Researcher: How does a small binder grip a surface where greasy side chains sit among charged and polar groups? The target is the antitoxin SocA-like Panacea domain-containing protein from Actinomycetes, possibly just one domain, and the binder has 63 residues.

Target: MTTIFNVASYILDITGTITTMKLQKLAYYSQAYSLATTGYPLFNEDFQAWRNGPVCPELFAMHRGKFLIRKGEIVLPNTEKLNKDSLTDSQMLIVKKVCEKFAEYSGSDLSARTHREDPWKNAYDVTDGSAICVQKITKTSLKEYYSAHNLLQ

Starting binder: SRAEKENEEMLKAIKEVLEKYKDKIKVDEEMKKKATNVVFSNLVDNPEQAKEVLEKWIKKLIQ

This is the structural model for those sequences.
Amino acid sequence: MTTIFNVASYILDITGTITTMKLQKLAYYSQAYSLATTGYPLFNEDFQAWRNGPVCPELFAMHRGKFLIRKGEIVLPNTEKLNKDSLTDSQMLIVKKVCEKFAEYSGSDLSARTHREDPWKNAYDVTDGSAICVQKITKTSLKEYYSAHNLLQ
Amino acid sequence: SRAEKENEEMLKAIKEVLEKYKDKIKVDEEMKKKATNVVFSNLVDNPEQAKEVLEKWIKKLIQ
């Protein structure tokens, strides 16, 4: 089991500079694909249903205030270091396949895609009209939906 | 790159809103930096959302 930070760093190794919106959605789809194809998550951190699609708050804290994010720009607090060796070869392949599938998609395209999918739709809470979401997108909902709706077909 | 073009469009939208309110707020480099941070910290995906977020924030400043 790795962390979303190691996965996000690996995503940036593959993609180069992307929007922070695209980074969040690629991390989301990587987790969804892992759960659908292996039954296991890449990482324990969960996504929340925000106005513009799924967001992991822990990852958001690393890119808050940025529109663009570049390779090497994920920096952990308190001298903690990323551990790129924490991903297995099969986990790296999962992330690579997701990044390749969505290579030509913008963050906006991916946000719109998630709006049409049950995990975000069923969790999204608009009670206060803000971007803040009170509902988590569960790993169970990801596994069920993306097993039935193969991302790569 | 498309991401860089999107970034330029977002920055243009921010400038447009600041110009709209220049008679009610002081638009200096500190304000421009705060406005940009506010917009990008809301994880918006287009110029229209950026304008909405920023106008809401500016209206709170004026009150």

Modeller: It has to cover nonpolar surface without stranding polar groups. All structures and binding changes here are computed, not measured. Each step is compared with the parent, the best design so far.

Researcher: What does F40M do, in the binder's second helix?

Modeller: It is predicted to bind far worse. Methionine lies against target Gly65, Lys66 and Phe67, as Phe40 does, but binder Ser41 loses its hydrogen bond to the Gly65 backbone. A flexible chain may fit here less well than a flat ring.

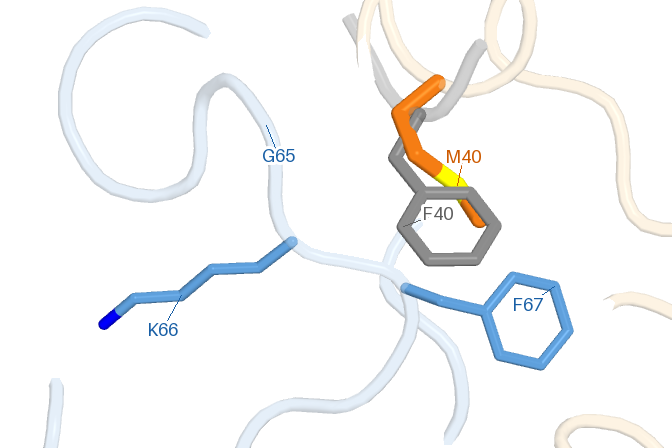
F40M beside target Gly65, Lys66 and Phe67, with the old side chain gray, the new one orange and target residues blue. In every panel, a dashed line is a polar contact in that particular model; the text goes by what most predictions agree on, which may be fewer bonds.

Researcher: And N7L+A35G, in the first and second helices?

Modeller: The pair is expected to help, and becomes the parent. Binder Leu7 touches target Phe67 and Leu68, as asparagine does, and plausibly suits these nonpolar neighbours better. Position 35 has no steady target contact either way, but neither substitution can take sole credit.

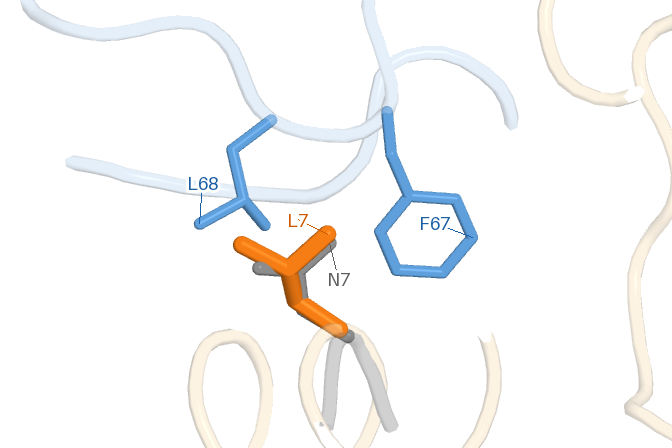
N7L beside target Phe67 and Leu68.

Researcher: What about L43F+V44P, in the loop after the second helix?

Modeller: The predicted effect is strongly negative. In the parent, Leu43 meets target Thr20, Met21 and Val55, and its backbone hydrogen-bonds to target Asn52. The variant cannot be placed reliably, so contacts cannot say which substitution is responsible.

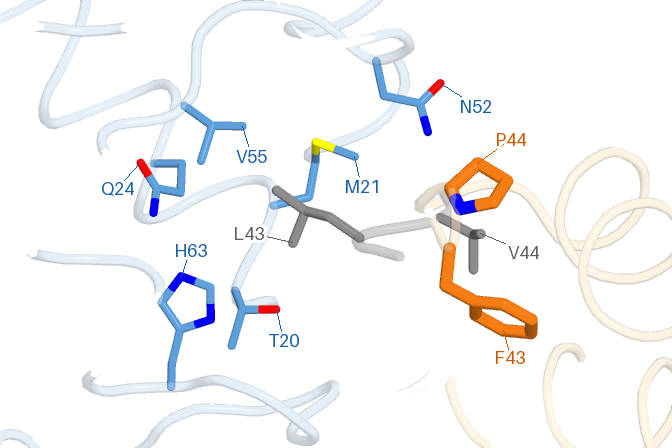
L43F+V44P laid onto the parent's pose, near target Thr20, Met21, Asn52 and Val55.

Researcher: And V44P alone?

Modeller: It is expected to hurt badly. Binder Val44 only grazes target Met21, Asn52 and Phe67, yet proline leaves the binding arrangement uncertain. Proline restricts the backbone and removes its amide hydrogen, which may distort the loop and could account for the previous result.

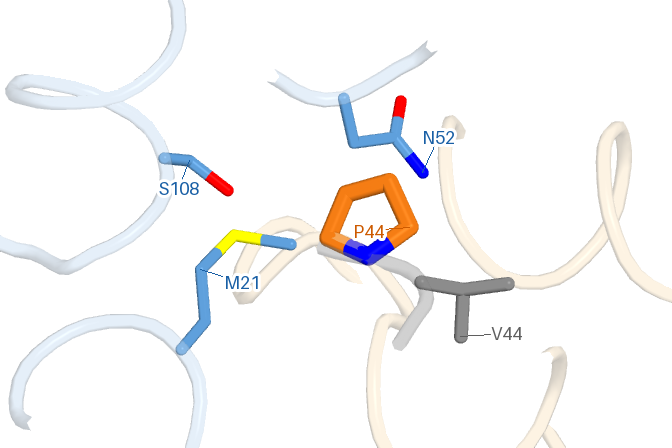
V44P near target Met21, Asn52 and Ser108.

Researcher: How does A3T fare, in the first helix?

Modeller: It is predicted to bind worse. Binder Ala3 rests against target Ile18, whereas threonine meets target Leu68 instead. The branched, more polar side chain may not fit where the methyl group sits.

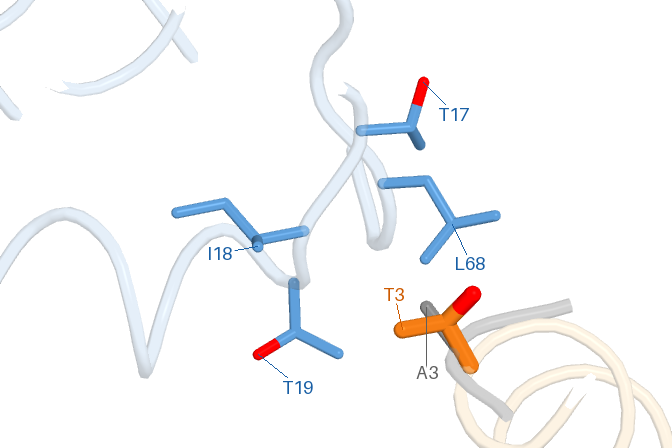
A3T among target Thr17, Ile18, Thr19 and Leu68.

Researcher: What happens with F40L?

Modeller: Predicted binding is much worse. Leucine keeps the contacts with target Gly65, Lys66 and Phe67, but binder Ser41 again loses its hydrogen bond. Being hydrophobic is apparently not enough here.

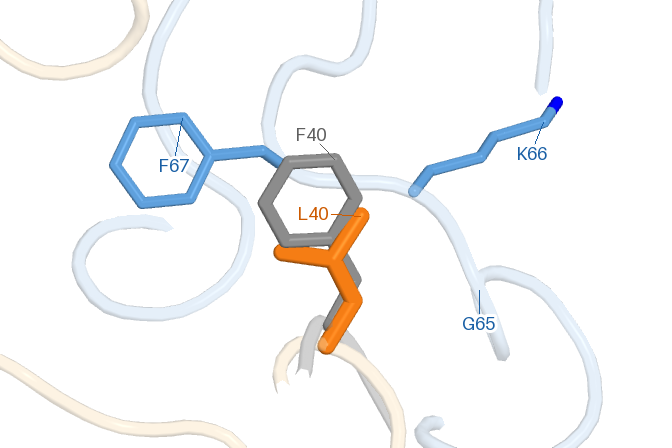
F40L beside target Gly65, Lys66 and Phe67.

Researcher: And D45N, in the binder's loop?

Modeller: The predicted effect is positive, and it is carried forward. Aspartate touches target Met21 and Ser108, while asparagine retains only Ser108. Contacts alone don't explain the gain, though a neutral amide may be cheaper to shield from water than a carboxylate.

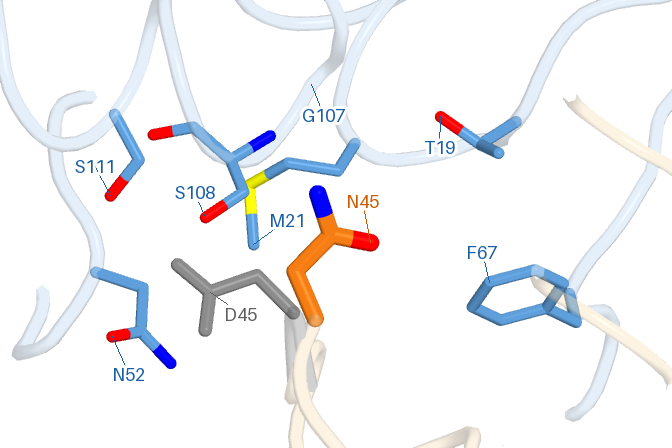
D45N near target Met21, Asn52, Ser108 and Ser111.

Researcher: What does F40Y do?

Modeller: It is expected to hurt greatly. The parent's ring sits against target Gly65, Lys66 and Phe67, but with tyrosine no dependable placement emerges. Perhaps the added hydroxyl lacks room or a partner.

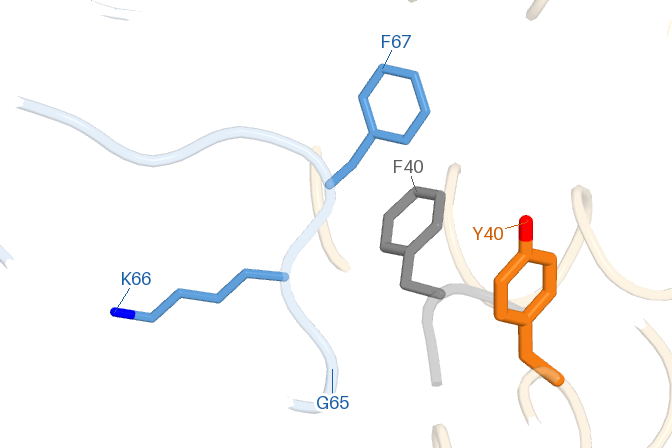
F40Y laid onto the parent's pose, beside target Gly65, Lys66 and Phe67.

Researcher: And M10Y, in the first helix?

Modeller: Predicted binding is about the same, so the parent keeps Met10. Both side chains touch target Phe67, and the ring seems to add nothing.

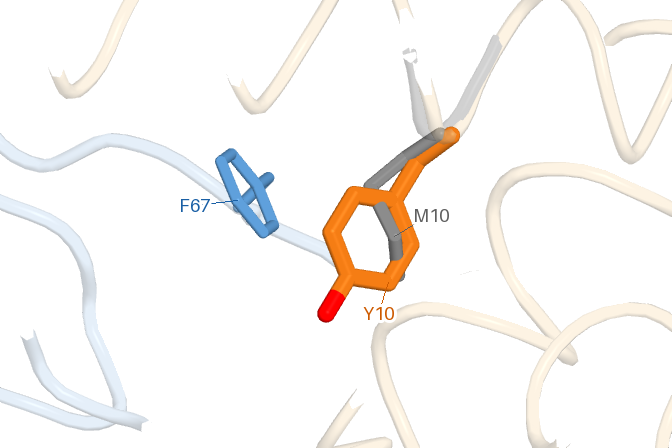
M10Y beside target Phe67.

Researcher: What about E6M+E52W, in the first and third helices?

Modeller: Together they are predicted to bind far worse. In the parent, Glu6 touches target Phe67 and Glu52 forms a salt bridge with target Arg51. The variant has no trustworthy bound position. Losing that charge pair may contribute, but the substitutions are not separated.

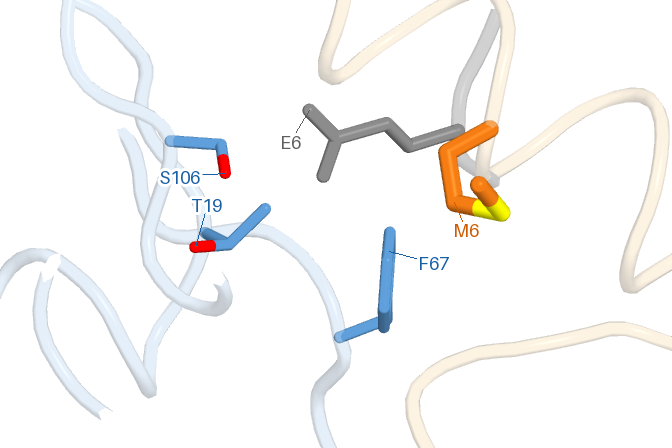
E6M near target Thr19, Phe67 and Ser106.

Researcher: And L43F by itself?

Modeller: It is expected to help, and joins the parent. Binder Leu43 by now contacts target Thr20, Met21, Trp50, Val55 and Phe60. Phenylalanine keeps these and the backbone bond to target Asn52, and also reaches target Gln24 and His63, suggesting that it fills a largely nonpolar pocket more completely. This points to proline as the trouble in L43F+V44P. Binder Ser41 loses its bond to target Gly65 here too, so that loss alone probably doesn't explain F40M and F40L.

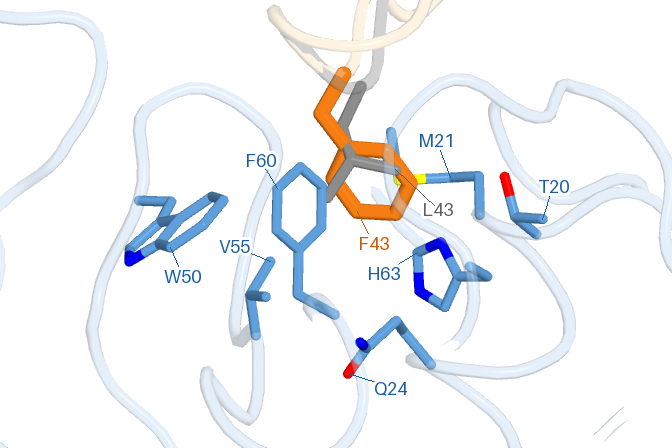
L43F among target Thr20, Met21, Gln24, Trp50, Val55, Phe60 and His63.

Researcher: How about R2Y+N42L, in the first and second helices?

Modeller: The predicted effect is negative. Binder Arg2 makes a salt bridge with target Asp109 and a hydrogen bond to the target's Glu104 backbone, while tyrosine holds no lasting contact. Position 42 has none before or after, yet could act through the binder's own structure, so the cause stays open.

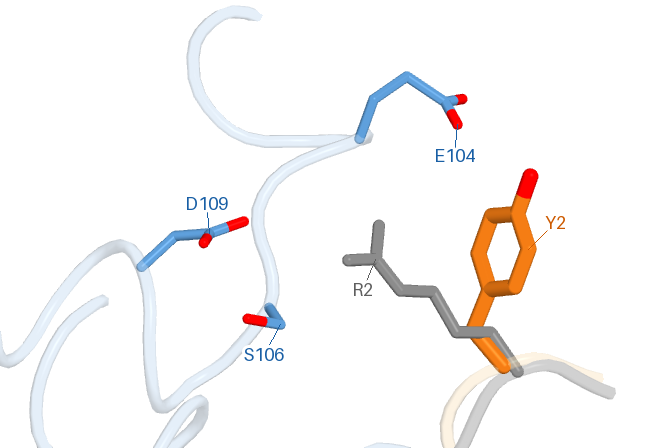
R2Y near target Glu104, Ser106 and Asp109.

Researcher: And L7I+F43K?

Modeller: That pair is predicted to bind much worse. The parent has Leu7 against target Phe67 and Leu68, and Phe43 in the pocket, whereas the variant cannot be positioned with confidence. Burying lysine's charge is a likely cost, though isoleucine's different branching may also matter.

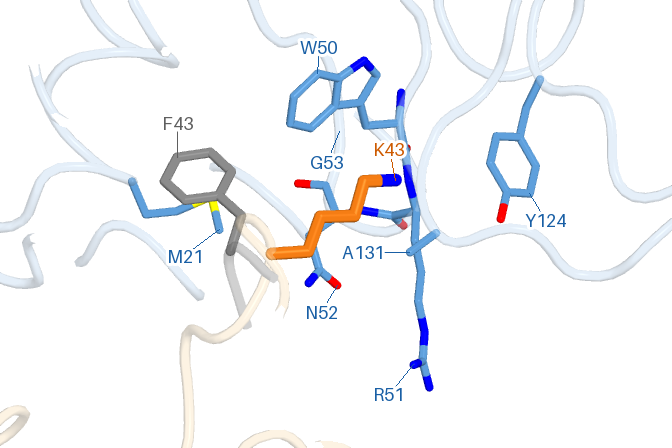
F43K laid onto the parent's pose, near target Met21, Trp50, Arg51 and Asn52.

Researcher: What does R2V+F43Y do?

Modeller: It is expected to hurt. Binder Val2 trades arginine's polar bonds for contact with target Ser106, and Tyr43 stays in the pocket but loses target Gln24. Elsewhere, binder Glu6 gains target Thr19 and Ser106, binder Asn45 gains target Met21, and binder Phe40 loses target Gly65 and Lys66. The binder seems to shift, through either substitution or both.

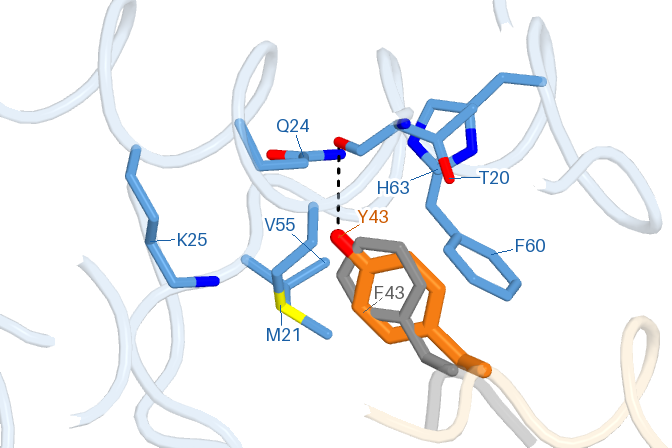
F43Y among target Thr20, Met21, Gln24, Lys25, Val55, Phe60 and His63.

Researcher: And R2N?

Modeller: The predicted effect is roughly neutral, and Arg2 stays. Asparagine gives up the bonds to target Glu104 and Asp109 with no steady replacement. They appear dispensable, perhaps because water competes for them, so their loss is a poor explanation for the paired steps involving this position.

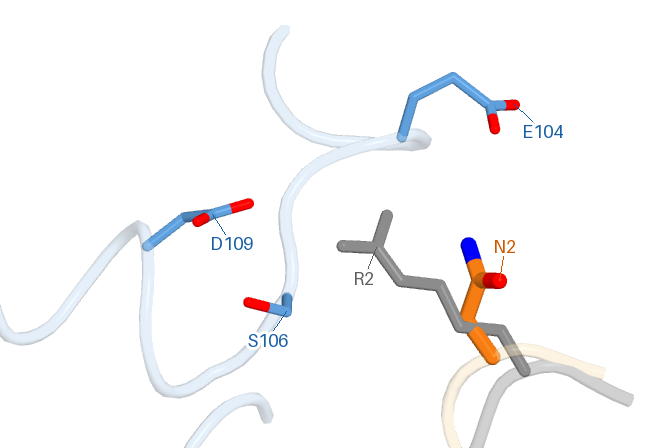
R2N near target Glu104, Ser106 and Asp109.

Researcher: What about F43Y alone?

Modeller: It is predicted to bind worse. Tyrosine keeps the backbone bond to target Asn52 and adds a hydrogen bond to target Lys25, while binder Asn45 gains target Met21. But the ring loses target Thr20 and Trp50. Accommodating the hydroxyl may cost more in nonpolar fit than a new bond repays.

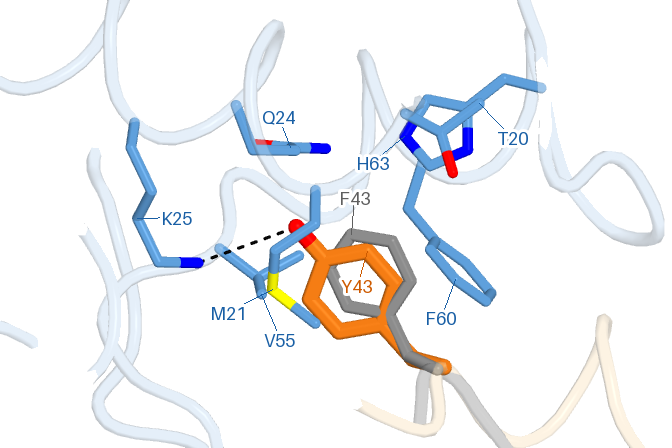
F43Y near target Thr20, Met21, Gln24 and Lys25.

Researcher: And E4L+E6K, in the first helix?

Modeller: A large loss of binding is predicted. In the parent, Glu4 only brushes target Leu68 and Glu6 lies against target Phe67; the variant's placement is unresolved. The helix becomes more positive, which may be unfavourable. Both steps that replace Glu6 fare badly, but neither isolates it.

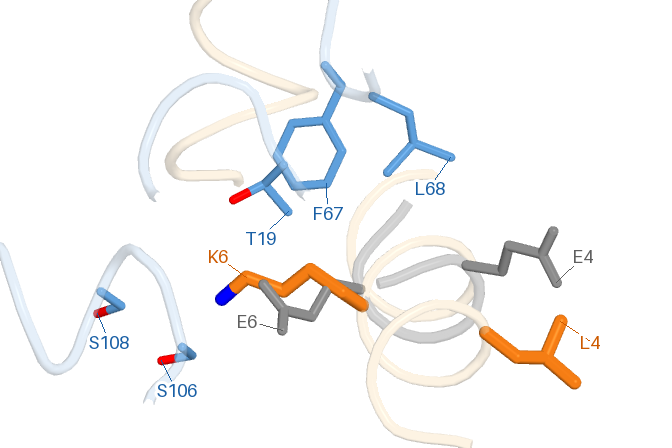
E4L+E6K laid onto the parent's pose, near target Thr19, Phe67, Leu68 and Ser106.

Researcher: What does F40H do?

Modeller: It is expected to hurt. Histidine keeps target Gly65 and Phe67 but loses Lys66. The setback is smaller than those of methionine, leucine or tyrosine against their own parents, which suggests a preference for a flat, nonpolar ring without a hydroxyl.

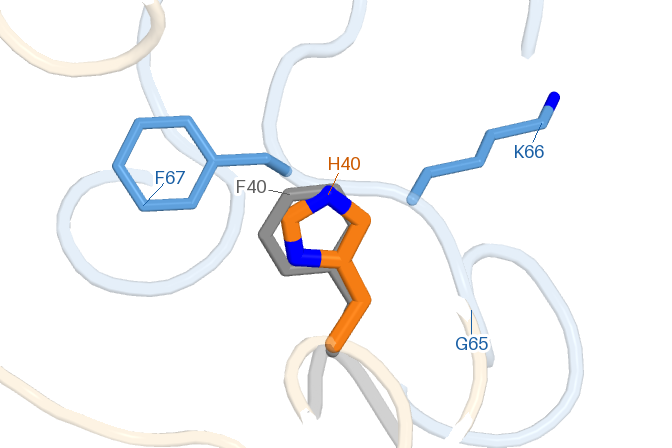
F40H beside target Gly65, Lys66 and Phe67.

Researcher: Which design comes out best overall?

Modeller: The one carrying N7L+A35G+L43F+D45N. It is predicted to bind far better than the start, with a confidently modelled interface.

Final binder: SRAEKELEEMLKAIKEVLEKYKDKIKVDEEMKKKGTNVVFSNFVNNPEQAKEVLEKWIKKLIQ

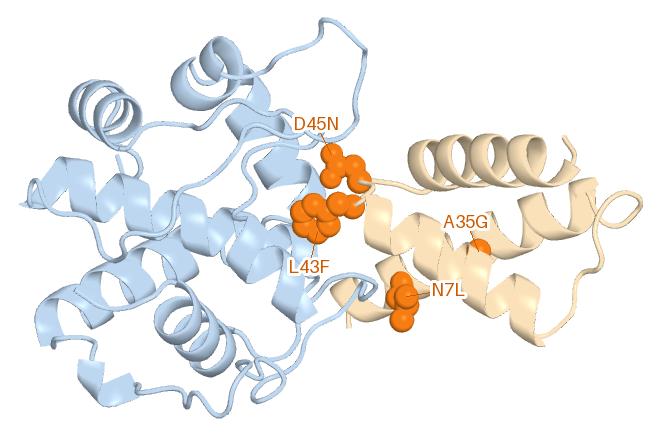
The whole final complex, with the target pale blue, the binder pale orange and side chains that differ from the start as orange spheres.

Researcher: So what does this target want from a binder?

Modeller: The predictions favor phenylalanine at binder position 40, against target Gly65 to Phe67, and at 43, in the pocket that includes target Met21, Trp50, Val55 and Phe60. They favor neutral asparagine over aspartate at 45, where in the final design it touches target Asn52 and Ser108 and hydrogen-bonds to Ser111. On the first helix they favor small Ala3 beside target Ile18 and, with Gly35 also present, Leu7 against target Phe67 and Leu68.

Binder position 10 tolerates tyrosine and position 2 tolerates asparagine. Keeping binder Glu6 and Glu52 looks prudent, though that rests on paired substitutions. The predictions argue against proline at 44, against methionine, leucine, tyrosine or histidine at 40, and against a hydroxyl, or probably a charge, at 43.